# Mutating a minibinder against a transcriptional repressor

The target was a transcriptional repressor from Actinomycetota, possibly just one domain of it.

Target sequence: MPNTEETAAALRVVGYRVTPQRLVIQRTLVELGRHVSAEELLDAVGEQLPNVSLPTVYAALEALGEAGLVRRVAAGRGRALYDARPAEHHHLVCRRCGAVEDLEADVPLTRALSLAAKQGFAPDGAEIVVHGLCSRCAAGR

Starting binder: RIYKLKDGFLILRFKLPDGREIQVLVFIEDGDPKALIWPVDSDFDNYEEVPLSLEELIEIIEEAEQ

Backbone model:
């Protein structure tokens, strides 16, 4: 996980300013260690940044995402969750409760990327999202 | 002396004589201590970046630990 010095460097490399809200938001995501919503993150940073607003949180998440420090994962029903794990992961999404879990397998994507290239696409990556029910929702209906 | 800042930052709040409050975020970049300074009531894009000497950094840390 990147420290504050590494976070600042990553923002500058992509042309973003190193602002207080970007540093605080990144550190808070690292400390939480799970997928969280922007609203939950707003609540978590409020003591350190008493005038922070939800638009400010979204703008910081966008900048951190472009710097490769934060990943956005679409949850069911149009929700988005965020975490501070920049490595590419595949995901399981529960359509009932909206839970997002990591798919704990290495999935070869070579054929999919090759097919995209044959269609004239210039692929630079891929991700898998498996939709369904988490173990809790599947058991409890 | 205090190497925890290489991994994080310290944030402090001060009240100025005219009643306004400022926040100061202290961190290390490329081995150099720095401060970001902004008024509490501004929109975080209006901050000042100021380099710190090692003596200034130690004084800020000691003051925060009281």

All structures were predicted, and every effect on binding was computed from them rather than measured.

## Trial 1: R13E, Q23H, L25A

With R13E, Q23H and L25A, the binder was predicted to bind worse than the starting design. These strand mutations reversed a charge, replaced an amide with an imidazole and shortened a hydrophobic side chain. Neither design had a reliable placement on the target, so contacts could not explain the difference. The starting design remained the parent.

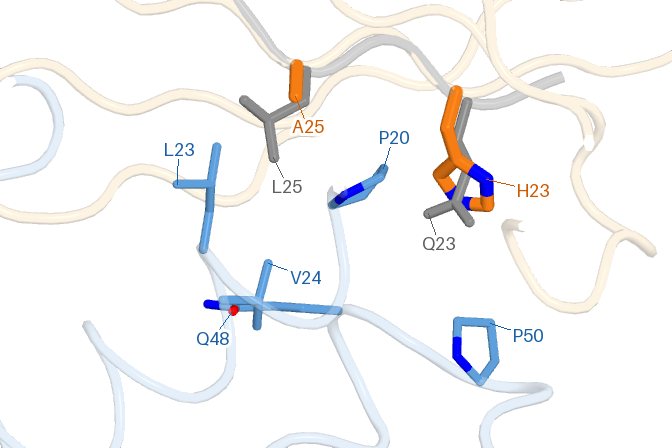
L25A and Q23H are shown with target Pro20, Leu23, Val24, Gln48 and Pro50, with old side chains in gray, new ones in orange and target residues in blue. In every panel, a dashed line is a polar contact in that particular model; the description keeps to bonds found in a majority of the models.

## Trial 2: F44P

F44P gave a much higher predicted affinity. The parent had no well-defined binding mode, whereas the mutant settled with Pro44, in a binder loop, against the target's Pro20, Leu49 and Val52. Proline's compact nonpolar ring plausibly suited this hydrophobic patch better than a bulky phenylalanine, and its restricted backbone may have held the loop in a useful shape. This design became the parent.

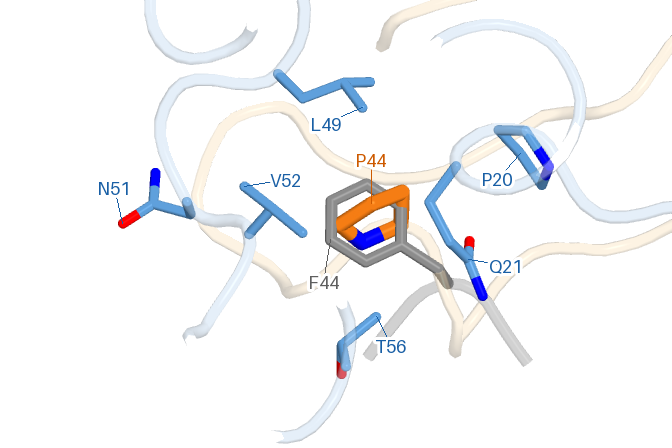
F44P is shown with target Pro20, Gln21, Leu49, Asn51, Val52 and Thr56.

## Trial 3: K15E

K15E left predicted affinity about where it was. Neither lysine nor glutamate made lasting contact with the target from this spot on the binder's first strand, which probably explained why a charge reversal mattered so little. Elsewhere, the backbone of binder Gly31 gained a hydrogen bond to target Glu5, without evident benefit. The mutation was not kept.

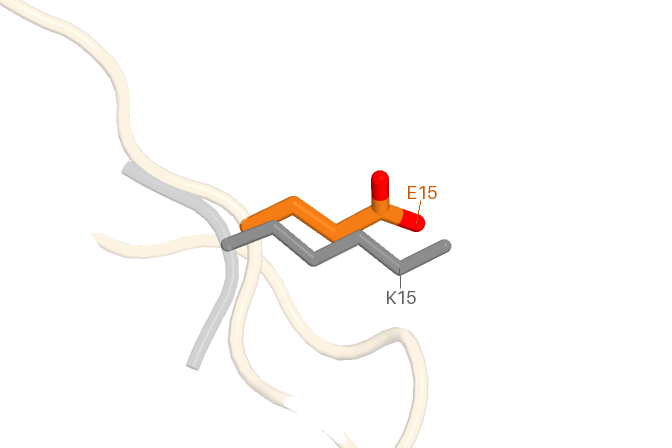
K15E is shown with no target residue close enough to be drawn.

## Trial 4: F9L, I11R, L25F

The combination of F9L, I11R and L25F was expected to hurt binding severely. In the parent, binder loop residue Phe9 lay against the target's helical Thr4, Leu23, Val24 and Arg27, and its backbone hydrogen-bonded to Arg27. On the binder's strands, Ile11 contacted target Gln48, and Leu25 rested on target Pro20 and Leu23.

The mutant could not be placed reliably. Shrinking one nonpolar side chain, charging another and enlarging a third may have spoiled the fit, but their effects could not be separated. The parent stood.

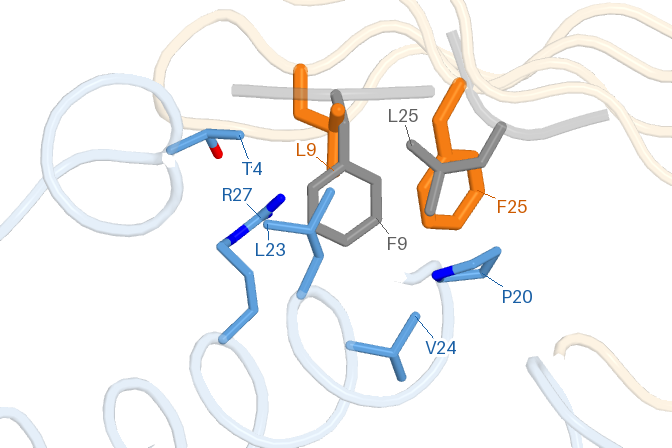
F9L and L25F are shown with target Thr4, Pro20, Leu23, Val24 and Arg27.

## Trial 5: F9R

Predicted affinity was far lower with F9R alone. The binder's Phe9 had covered target Leu23 and Val24 while also touching Thr4 and Arg27, and with arginine there the model found no dependable binding mode. A positive charge was probably a poor match for a greasy surface bordered by another arginine. The mutation was dropped.

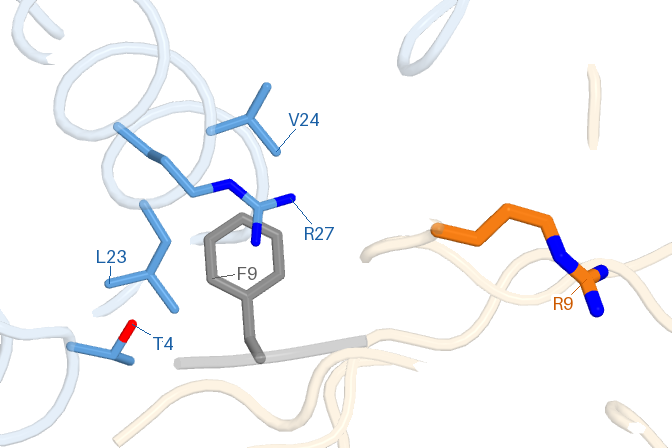
F9R is laid onto the parent's pose beside target Thr4, Leu23, Val24 and Arg27.

## Trial 6: F9L, I11V, D45S

A variant carrying F9L, I11V and D45S was predicted to bind worse. Binder Leu9 reached the same target residues as phenylalanine but lost the backbone hydrogen bond to Arg27. The shorter Val11 only grazed target Val24 and Gln48. In a binder loop, Asp45 had formed a salt bridge with target Arg17 and a hydrogen bond to Gln21, while Ser45 merely brushed Gln21.

New contacts did not make up the difference: binder Asp7 formed a salt bridge with target Arg27, and binder Tyr3 and Arg13 engaged target Glu47. No single mutation could be blamed, though the surviving pose suggested that Leu9 alone had not caused the collapse in trial 4. The parent was retained.

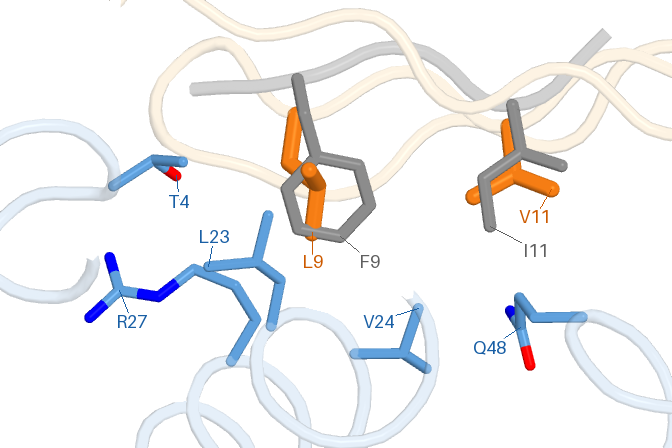
F9L and I11V are shown with target Thr4, Leu23, Val24, Arg27 and Gln48.

## Trial 7: V40A

V40A made no appreciable difference to predicted binding. This binder loop residue hydrogen-bonded to target Asn51 through its backbone, and alanine did so just as valine had. The side chain therefore seemed to contribute little. Val40 stayed in the parent.

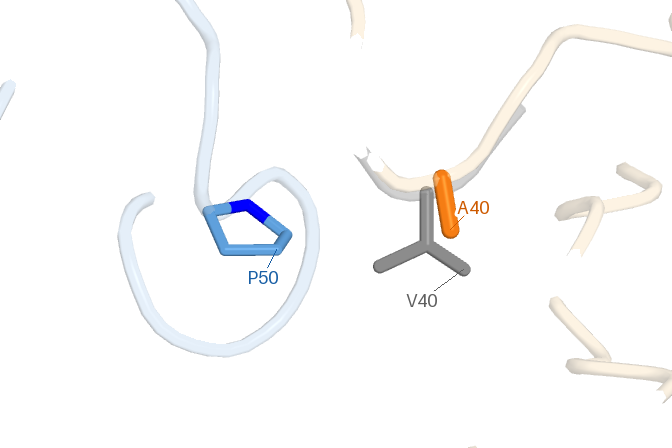
V40A is shown next to target Pro50.

## Trial 8: D7N, S42G, Y47F

Together, D7N, S42G and Y47F lowered predicted affinity sharply. All lay in binder loops. Asp7 had hydrogen-bonded to target Asn3, but Asn7 only skimmed Asn3 and Thr4. Gly42, like the serine before it, had marginal contact with target Asn51. Phe47 kept tyrosine's packing against target Arg17, Thr19 and Pro20 but lacked the hydroxyl for a hydrogen bond to Arg17.

The unmutated binder Asp43 also lost its hydrogen bonds to target Ser53 and Thr56, while binder Asp41 gained a backbone hydrogen bond to target Asn51. A flexible glycine next to Asp43 may have loosened the loop, although this was not tested alone. None of the mutations was kept.

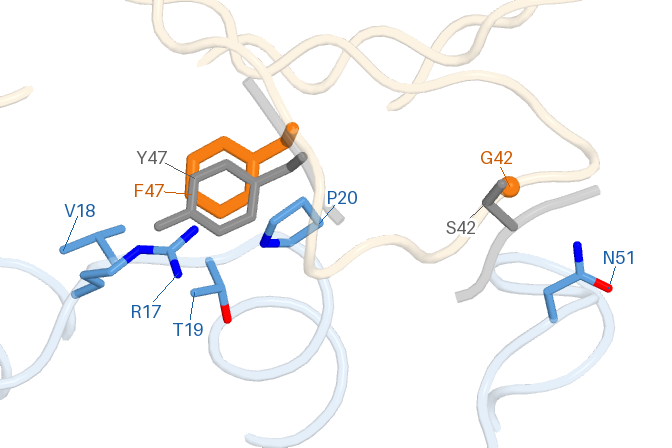
Y47F and S42G are shown with target Arg17, Val18, Thr19, Pro20 and Asn51.

## Trial 9: F9V, W38L, Y47E

The mutant with F9V, W38L and Y47E was predicted to bind much worse, and its position on the target became uncertain. Each mutation removed an aromatic ring from the interface: binder Phe9 from the patch around target Leu23, Trp38 on the third strand from target Pro20 and Leu49, and Tyr47 from target Arg17, Thr19 and Pro20. Smaller or charged replacements probably could not cover so much nonpolar surface. The parent was unchanged.

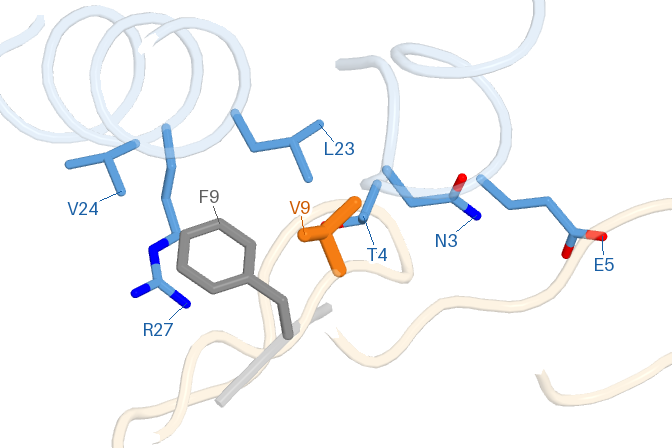
F9V is laid onto the parent's pose with target Asn3, Thr4, Glu5, Leu23, Val24 and Arg27.

## Trial 10: F27Y, D43E, Y47T

F27Y, D43E and Y47T were collectively expected to hurt binding. On the binder's second strand, Tyr27 preserved phenylalanine's contacts with target Thr4, Val18 and Leu23. The longer Glu43 still hydrogen-bonded to target Ser53 and Thr56, but lost the bond to the Ser53 backbone and leaned on Val52 instead of Thr56. Binder Thr47 reached only target Pro20, giving up Arg17 and Thr19.

Binder Asp45 also traded its salt bridge with target Arg17 and hydrogen bond to Gln21 for a backbone hydrogen bond to Arg17. Additional contacts, from binder Leu36 to target Val18 and binder Gly31 to target Glu5, did not compensate. The missing ring at position 47 and the altered reach at 43 were plausible causes. The variant was set aside.

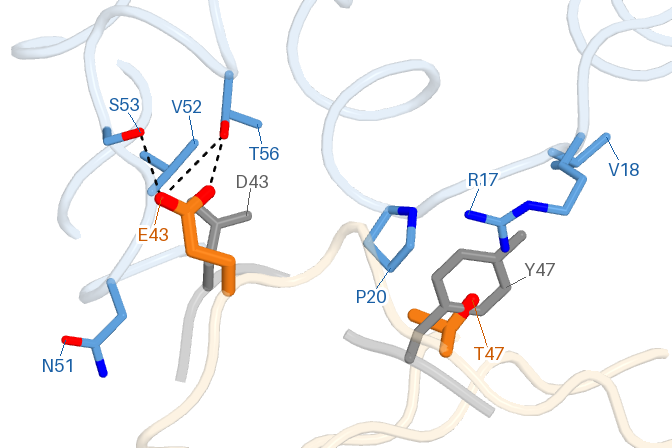
D43E and Y47T are shown with target Arg17, Val18, Pro20, Asn51, Val52, Ser53 and Thr56.

## Trial 11: P44K

P44K caused a large fall in predicted affinity. The binder's Pro44 had nestled against target Pro20, Leu49 and Val52, while lysine, like the original phenylalanine, left the complex without a clear arrangement. That both a charged and a bulky hydrophobic residue fared poorly suggested that proline's small size or backbone rigidity mattered, beyond its nonpolar character. Pro44 was retained.

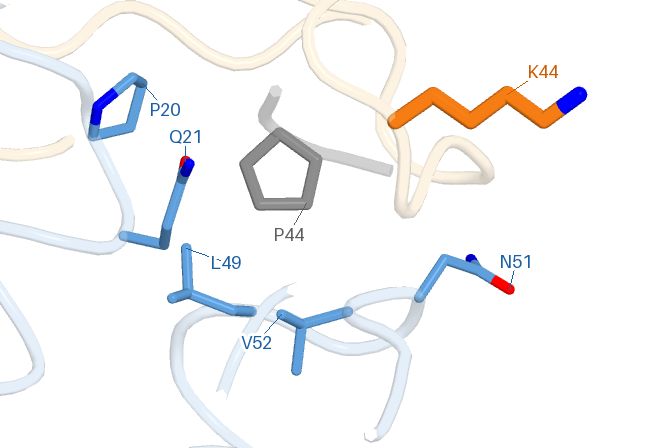
P44K is laid onto the parent's pose among target Pro20, Gln21, Leu49, Asn51 and Val52.

## Trial 12: D7N, I28E, E29Q

Predicted binding was far worse after D7N, I28E and E29Q. In the parent, binder Asp7 hydrogen-bonded to target Asn3, and on the second strand Ile28 lightly touched target Glu5 while Glu29 formed a salt bridge with target Arg12. The mutant had no trustworthy pose. Gln29 removed the charge that paired with Arg12, and Glu28 could have repelled Glu5, but neither explanation was isolated. The parent stood.

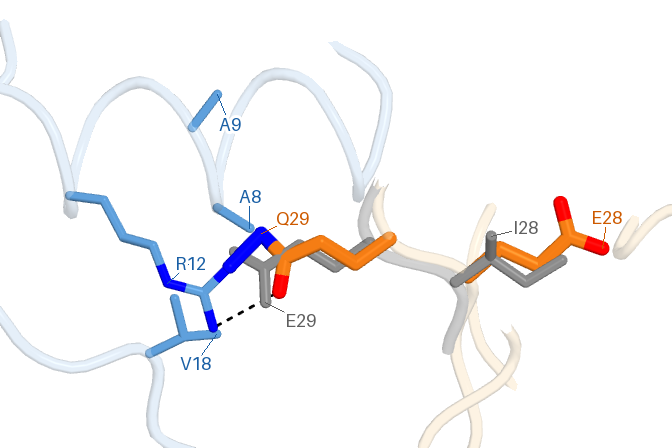
E29Q and I28E are shown with target Ala8, Ala9, Arg12 and Val18.

## Trial 13: I11H, L25M, F27A

Introducing I11H, L25M and F27A was expected to hurt binding greatly. The binder's strands had presented Ile11 to target Gln48, Leu25 to Pro20 and Leu23, and Phe27 to Thr4, Val18 and Leu23. No reliable binding mode remained. Alanine probably left a gap where the ring had been, and the more polar histidine and flexible methionine may have added to the damage. All were discarded.

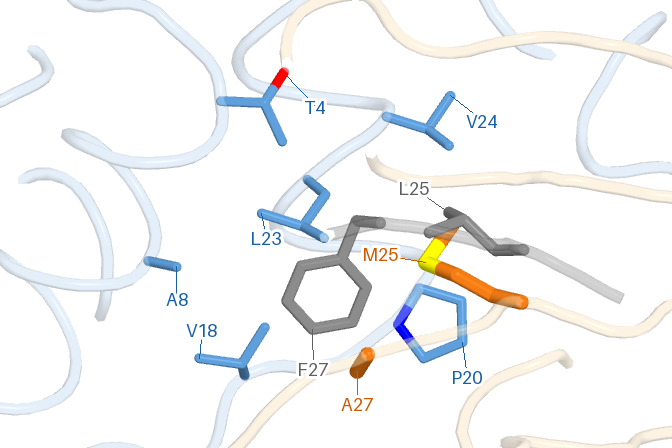
L25M and F27A are shown with target Thr4, Ala8, Val18, Pro20, Leu23 and Val24.

## Trial 14: D7Q, E29F, W38F

With D7Q, E29F and W38F, predicted affinity was much lower and the binder's placement was unresolved. The mutations altered its hydrogen-bond partner for target Asn3, removed the charge facing target Arg12 and shrank the ring on target Pro20 and Leu49. As in trial 12, acids at binder positions 7 and 29 were lost together, so their importance was suggested but not separated. The parent was kept.

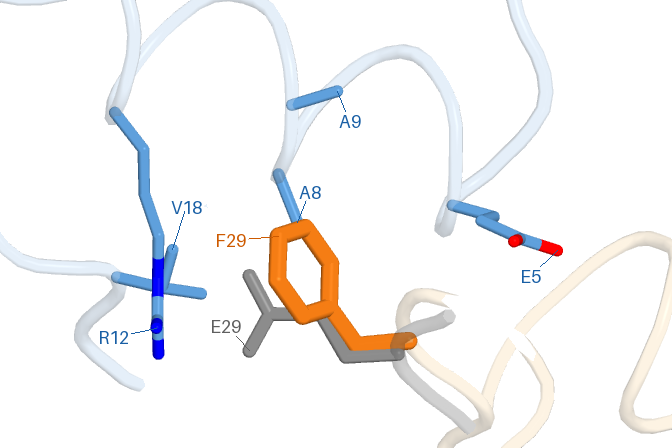
E29F is shown with target Glu5, Ala8, Ala9, Arg12 and Val18.

## Trial 15: K6I, D45S, Y47F

The variant with K6I, D45S and Y47F was predicted to bind better. In the binder's loops, Lys6 had grazed target Asn3 and Glu5, whereas Ile6 made no consistent contact. Ser45 gave up aspartate's salt bridge and hydrogen bond, only brushing target Arg17, Gln21 and Thr56. Phe47 stayed against target Arg17, Thr19 and Pro20 without the hydrogen bond to Arg17. Binder Asp7 gained a backbone-to-backbone hydrogen bond with target Thr4.

The contacts did not readily explain the improvement, since several polar interactions disappeared. Ile6 may have repositioned the neighboring Asp7 backbone. D45S and Y47F had each appeared in a poorer variant, so those earlier losses may have come from their companion mutations. This design became the parent.

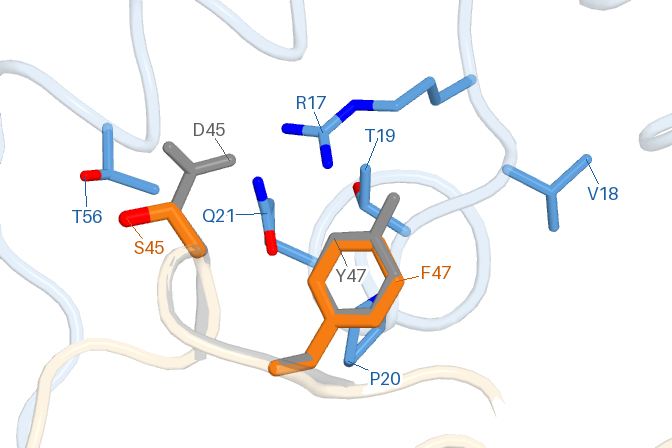
Y47F and D45S are shown with target Arg17, Val18, Thr19, Pro20, Gln21 and Thr56.

## Trial 16: V26L, F27Y, V40A

Predicted affinity was essentially unchanged by V26L, F27Y and V40A. Binder strand position 26 stayed clear of the target, and Ala40 preserved the backbone hydrogen bond to target Asn51. Binder Tyr27 kept phenylalanine's packing on target Thr4 and Val18, reached Leu23 and hydrogen-bonded to Arg12, while binder Leu36 gained contact with target Val18. These additions brought no clear benefit, and the parent was retained.

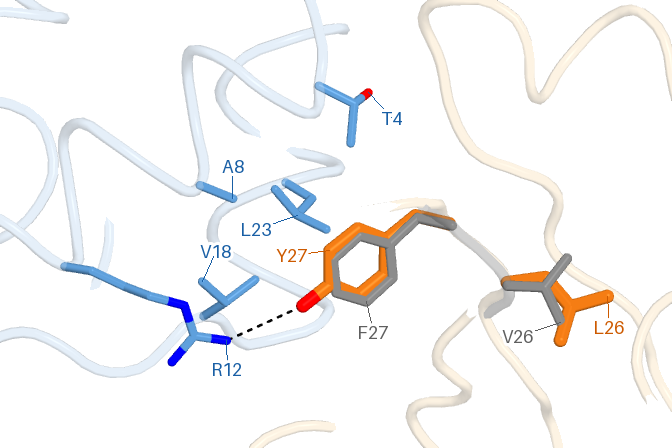
F27Y and V26L are shown with target Thr4, Ala8, Arg12, Val18 and Leu23.

## What the predictions favored

The best design came from trial 15 and carried K6I, F44P, D45S and Y47F. It had a confidently modelled interface and far higher predicted affinity than the start.

Final binder: RIYKLIDGFLILRFKLPDGREIQVLVFIEDGDPKALIWPVDSDPSNFEEVPLSLEELIEIIEEAEQ

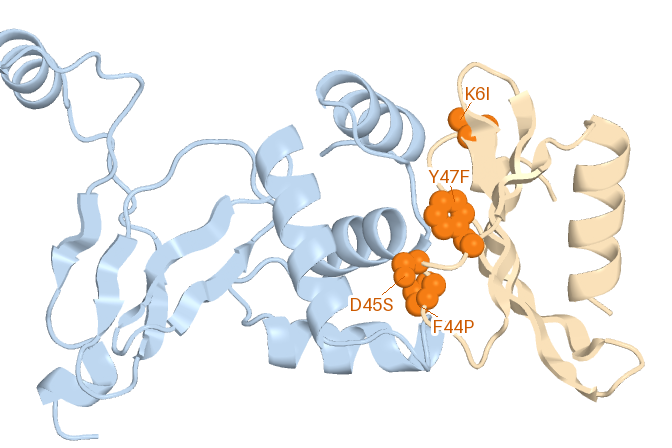
The final complex is shown with the target in pale blue, the binder in pale orange and side chains that differ from the start as orange spheres.

The predictions favored nonpolar coverage of the target around Pro20, Leu23, Val24 and Leu49. The clearest evidence was for binder Pro44 against target Pro20, Leu49 and Val52, and for a large hydrophobic residue at binder position 9, with phenylalanine the best seen. Binder Ile11, Leu25, Leu36, Trp38 and aromatic rings at 27 and 47 completed this face, though none was mutated alone. Rings with or without a hydroxyl were accommodated at both 27 and 47.

At the edges, the models favored binder Asp43 hydrogen-bonding to target Ser53 and Thr56, Glu29 and Glu49 pairing with target Arg12, and backbone hydrogen bonds from binder positions 7, 9 and 40. The salt bridge from binder Asp45 was dispensable in the final combination, and the changes tried at 15, 26 and 40 mattered little.

The predictions argued most directly against a positive charge at binder position 9 or 44, and against phenylalanine at 44. More tentatively, they disfavored shrinking the interface aromatics, neutralizing the acids at 7 and 29, and placing glycine beside Asp43.